Mutating a Minibinder Against a Bacteroides DUF4276 Protein

Target, a DUF4276 family protein from Bacteroides: MARQLFIGLITEGPTDVRFLQSVVERTFIDVAFECENDLEPYVKCLTVEKVRLSFNEYVEKASRRGMEEMGMDILCVHTDADSKDTKRAYAEKINPAKEFLSDKKGEICKSLIPIVPVRMVEAWMLADKELLKEEMGTRMSDEELGINRMPELYLDPKATIIQAIGKSNRTTTRRHRKDLDISELYASIGARLELEKLHLLPSYRQFVDEVREAYRQLGLLR

Starting binder, 65 residues: MTQAQKMLRFLYLTILEKIADSGGDDDDSERWEEILAILEWLIENEDDFTEEQLEAFIRFVEALM

The site combined target strand residues Gln4, Phe6, Tyr42 and Lys44 with Glu69, Met70, Gly71 and Asp73 from a helix and its adjoining loop. The binder met this mixed greasy and charged surface mainly with its first helix. All structures and outcomes here were computed predictions, not measurements. Each round mutated the baseline, the best design so far.

Round 1 introduced E33K and E55Q. Binder Glu33 had no stable target contact, and Glu55 grazed target Met1. The variant's predicted affinity increased relative to the starting design. Lys33 stayed clear of the target and Gln55 only brushed target Gln4, so contacts did not explain the gain. Both mutations were kept.

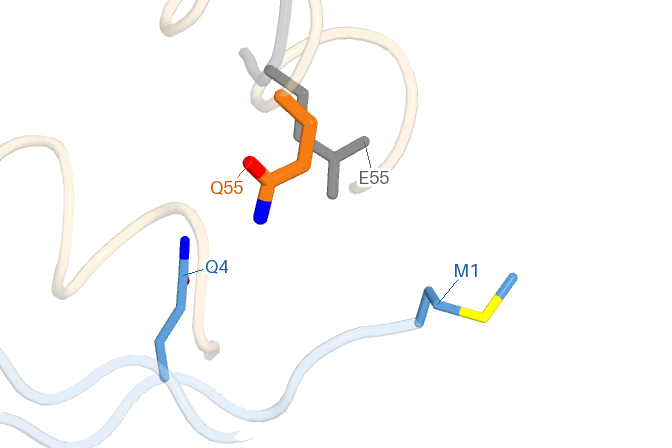
E55Q near target Met1 and Gln4, with the old side chain gray, the new one orange and the target blue. Dashes in these pictures mark polar contacts in a single prediction; the discussion ignores those that don't recur across predictions.

Round 2 combined F10L and E17D. Binder Phe10 packed against target Phe6, Tyr42, Val43 and Lys44, while Glu17 formed a salt bridge with Lys44. The changes sharply decreased predicted affinity, leaving no reliable docked structure. Leucine lacks the broad aromatic face and aspartate has less reach than glutamate, so either could have been responsible.

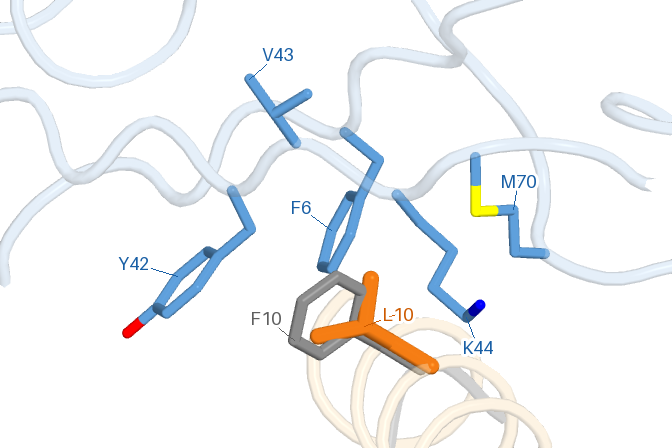
F10L beside target Phe6, Tyr42, Val43, Lys44 and Met70.

Round 3 tested M1K, Q3G and T14D. Binder Met1 lay against target Met70 and Gly71, Gln3 hydrogen-bonded to the backbone of target Gln4, and Thr14 to target Lys44. Under these mutations, predicted affinity fell steeply, and placement became uncertain. Glycine cannot supply a side-chain hydrogen bond and loosens helices, but the two new charges may also have contributed.

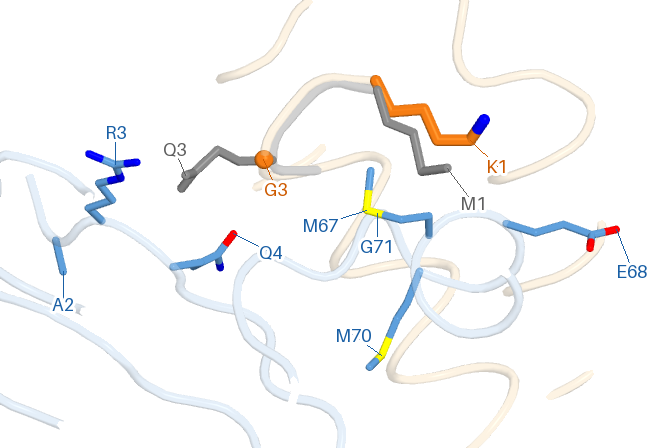
Q3G and M1K near target Arg3, Gln4, Met70 and Gly71.

Round 4 made R9G, F10Y and I58T. Binder Arg9 rested on target Glu69 and Met70, Phe10 occupied the patch around target Phe6, and Ile58 had no steady contact. This variant's predicted affinity rose above the baseline, and all three mutations were carried forward.

Gly9 hardly touched the target. Tyr10 kept target Phe6, Tyr42 and Lys44, exchanging Val43 for Met70. Binder Lys6 also reached Met70, and Arg59 gained a salt bridge to target Glu40 and a hydrogen bond to Tyr42. Binder Met1 lost target Gly71, and Leu13 lost Met70. Repacking around Met70 may have helped, though no single mutation could be credited.

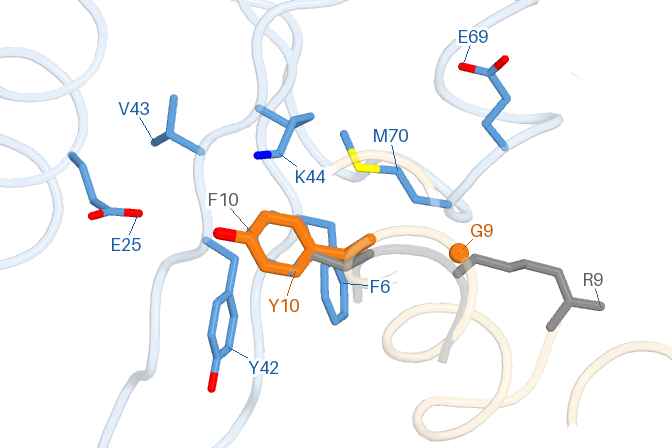
F10Y and R9G with target Phe6, Tyr42, Lys44, Glu69 and Met70.

Round 5 paired M7L with G9N. Binder Met7 packed on target Phe6 and Tyr42, and Gly9 skimmed Glu69 and Met70. The pair decreased the binder's predicted affinity. Leu7 kept both aromatic partners and added target Gln4, while Asn9 grazed only Glu69. Binder Tyr10 shifted from Met70 to Val43, and Lys6 lost its bonds to target Gly71 and Asp73. Those losses probably outweighed the new contacts along the strands.

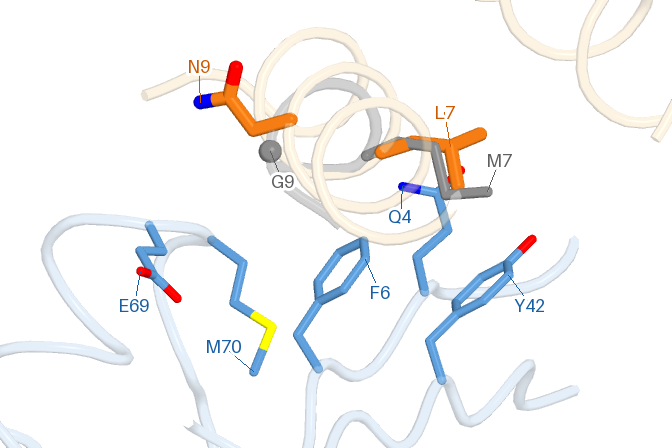
M7L and G9N with target Gln4, Phe6, Tyr42, Glu69 and Met70.

Round 6 brought together G9K, Y10L and E17D. Binder Gly9 sat lightly by target Glu69 and Met70, Tyr10 covered the Phe6 patch, and Glu17 paired with Lys44. Predicted affinity moved far downward, with no dependable binding geometry. Leu10 and Asp17 had also appeared together in round 2, suggesting the same cause without separating their effects.

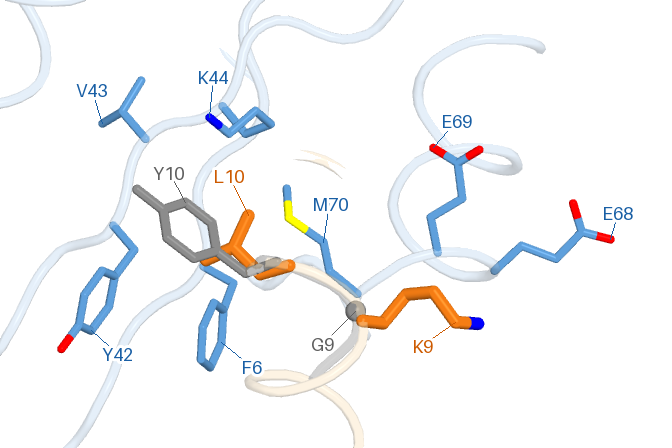
Y10L and G9K overlaid on the baseline pose, near target Phe6, Tyr42, Lys44, Glu69 and Met70.

Round 7 tried Q3P and K6R. Binder Gln3 bonded to the target Gln4 backbone. Lys6 packed on target Phe6, Met70 and Gly71, hydrogen-bonded to the Gly71 backbone and formed a salt bridge with Asp73. The variant's predicted affinity dropped far below the baseline, and its position was unresolved. Proline removed the hydrogen-bonding amide, while arginine, though still positive, may have fitted poorly where lysine's compact tip had been.

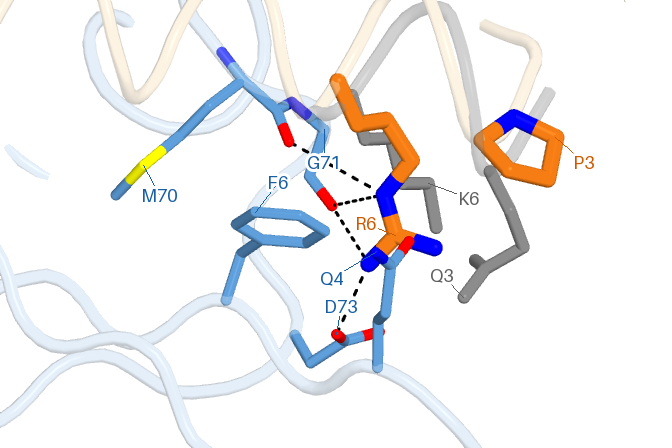
K6R and Q3P near target Gln4, Phe6, Met70, Gly71 and Asp73.

Round 8 comprised Q3W, Y10L and E17Q. The original residues supplied, respectively, the backbone bond to target Gln4, the packing around Phe6 and the salt bridge to Lys44. These changes greatly decreased predicted affinity, and no convincing complex emerged. Added bulk at position 3, the missing ring at 10 and the missing charge at 17 were all plausible causes.

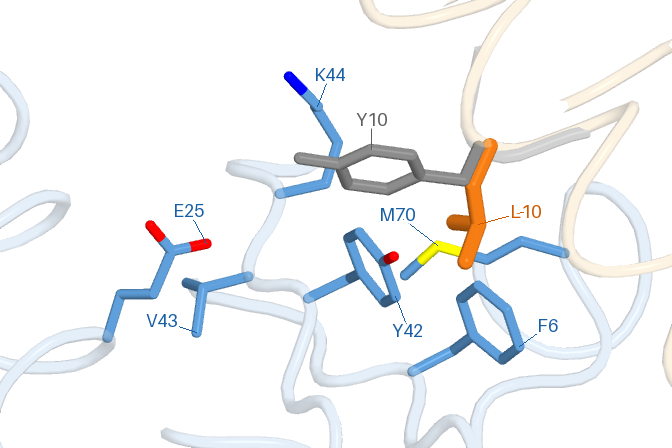
Y10L overlaid on the baseline pose, beside target Phe6, Tyr42, Lys44 and Met70.

Round 9 joined K6F with G9N. Binder Lys6 linked target Gly71 and Asp73, whereas Gly9 made only slight contact with Glu69 and Met70. Under this pair, predicted affinity plunged and docking became unreliable. Asn9 had been compatible with a docked structure in round 5, so suspicion fell on binder Phe6, which could form neither of lysine's polar bonds.

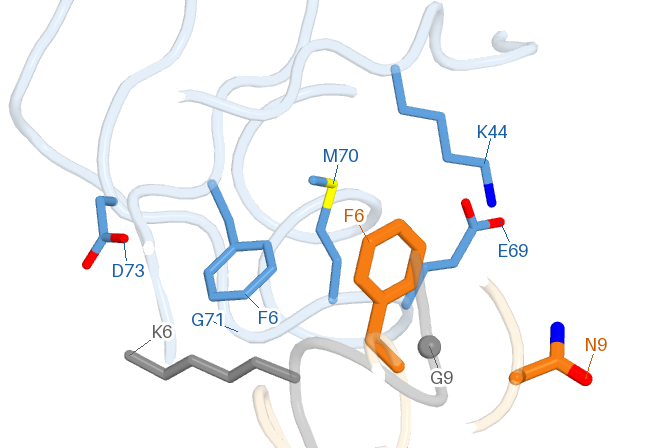
K6F and G9N near target Phe6, Glu69, Met70, Gly71 and Asp73.

Round 10 tested Q3W and Y10M. Binder Gln3 held the target Gln4 backbone, and Tyr10 touched target Phe6, Tyr42, Lys44 and Met70. The variant's predicted affinity was much lower than the baseline's, with no trustworthy pose. Flexible methionine may have been a poor substitute for a flat ring, although tryptophan at position 3 could also explain the loss.

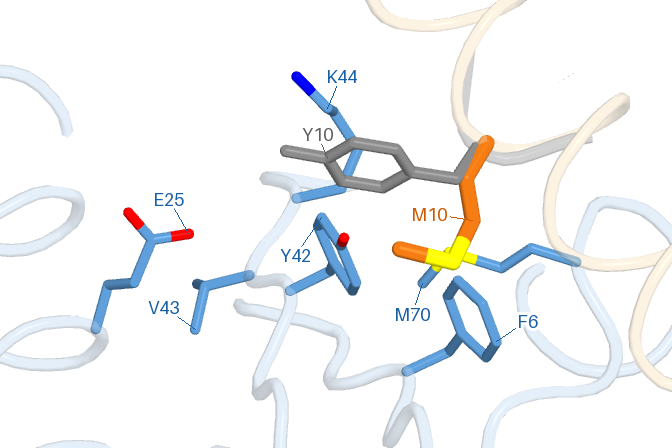
Y10M overlaid on the baseline pose, beside target Phe6, Tyr42, Lys44 and Met70.

Round 11 introduced Q3N, M7E and E62S. Binder Gln3 reached the target Gln4 backbone, Met7 lay on Phe6 and Tyr42, and Glu62 brushed Tyr42. The changes severely reduced predicted affinity, leaving the interface undefined. A carboxylate at position 7 was probably costly to bury against aromatic rings, and asparagine may have been too short to replace glutamine.

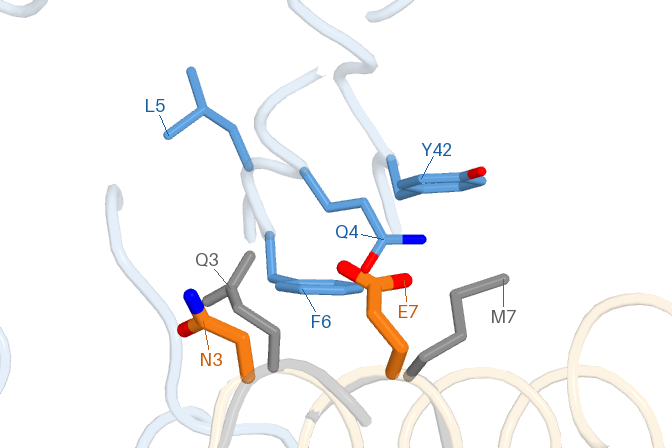
M7E and Q3N overlaid on the baseline pose, near target Gln4, Phe6 and Tyr42.

Round 12 made Y12R and E62R. Binder Tyr12 had no lasting target contact, and Glu62 only grazed target Tyr42. Under these mutations, predicted affinity moved upward, and the variant became the baseline. Arg12 formed a salt bridge with target Glu69. Arg62 packed on and hydrogen-bonded to Tyr42, while binder Arg59 lost its bonds to Glu40 and Tyr42. The long, positive side chains apparently made productive use of the rim, though their separate contributions were unknown.

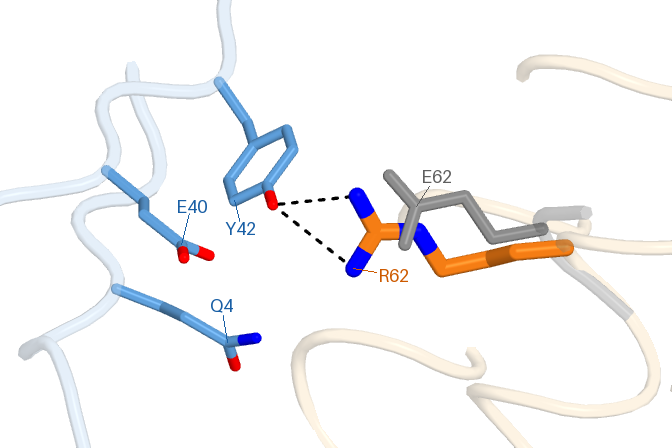
E62R near target Gln4, Glu40 and Tyr42.

Round 13 combined Y10M and R12Y. Binder Tyr10 filled the patch around target Phe6, and Arg12 paired with target Glu69. The variant's predicted affinity decreased sharply from the baseline, and it could not be placed with confidence. Earlier designs had docked with Tyr12, so losing the ring at position 10 was the likelier main cause.

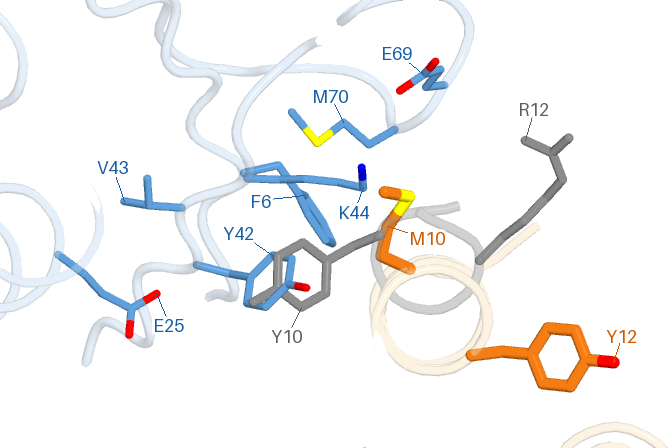
Y10M and R12Y with target Phe6, Tyr42, Lys44, Glu69 and Met70.

Round 14 tried T14V and D25S. Binder Thr14 hydrogen-bonded to target Lys44, while Asp25, in a loop, had no steady contact. The changes left predicted affinity about the same and were not kept. Ser25 stayed off the target, and Val14 packed against Lys44. Contact from this similarly shaped side chain may have compensated for the lost hydrogen bond.

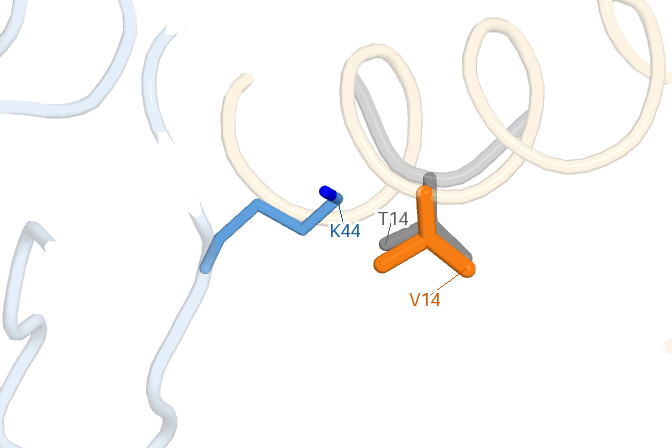
T14V beside target Lys44.

Round 15 tested K18R and W32Y, neither at a binder position in stable contact with the target. Predicted affinity scarcely moved, and the baseline stood. The new residues also stayed clear, as was reasonable for conservative replacements outside the interface.

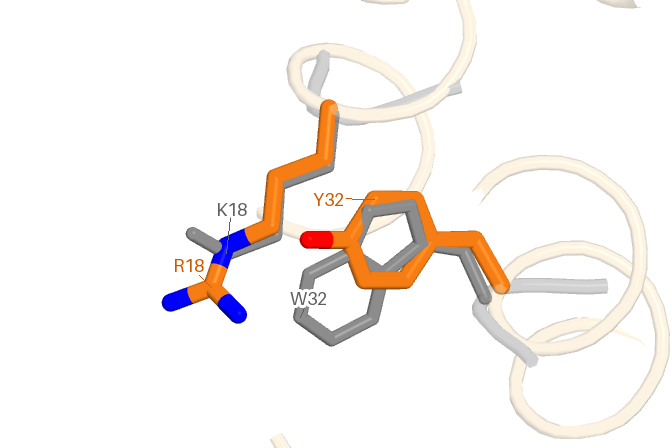
K18R and W32Y, with no target residue close enough to draw.

Round 16 paired Y10E with R12K. Binder Tyr10 packed on target Phe6, Tyr42, Lys44 and Met70, and Arg12 bridged to Glu69. The variant's predicted affinity fell far below the baseline, without a credible pose. Lysine preserved the positive charge at position 12, so replacing the ring with a carboxylate on a largely hydrophobic patch was probably the greater disruption.

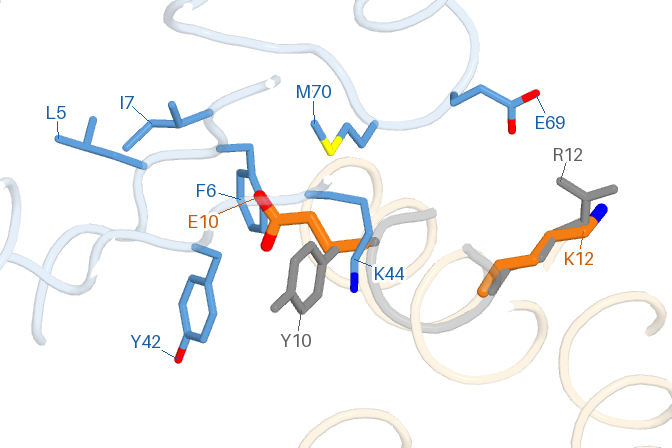
Y10E and R12K overlaid on the baseline pose, near target Phe6, Tyr42, Lys44, Glu69 and Met70.

The best design came from round 12 and carried R9G, F10Y, Y12R, E33K, E55Q, I58T and E62R. Its interface was confidently modelled, and its predicted affinity far exceeded that of the starting binder.

Final binder: MTQAQKMLGYLRLTILEKIADSGGDDDDSERWKEILAILEWLIENEDDFTEEQLQAFTRFVRALM

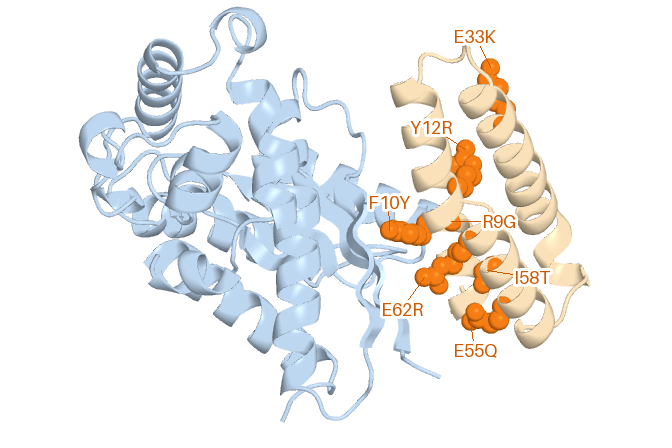
The final complex, with the target pale blue, the binder pale orange and side chains that differ from the start as orange spheres.

Against this target, the predictions favored an aromatic ring at binder position 10 and methionine at 7, covering target Phe6 and Tyr42. Around them, they favored Lys6 for target Gly71 and Asp73, Gln3 for the Gln4 backbone, and Glu17 for Lys44. At the rim, the best design used arginines at 12 and 62 to reach target Glu69 and Tyr42. Position 14 accepted threonine or valine, and position 9 needed no side chain.

The predictions argued against nonaromatic residues at 10, acids on the hydrophobic patch, replacing Gln3 or Lys6, and shortening or neutralizing Glu17. Because every round changed several residues, these preferences were inferred from combinations, with the aromatic ring at position 10 the best supported.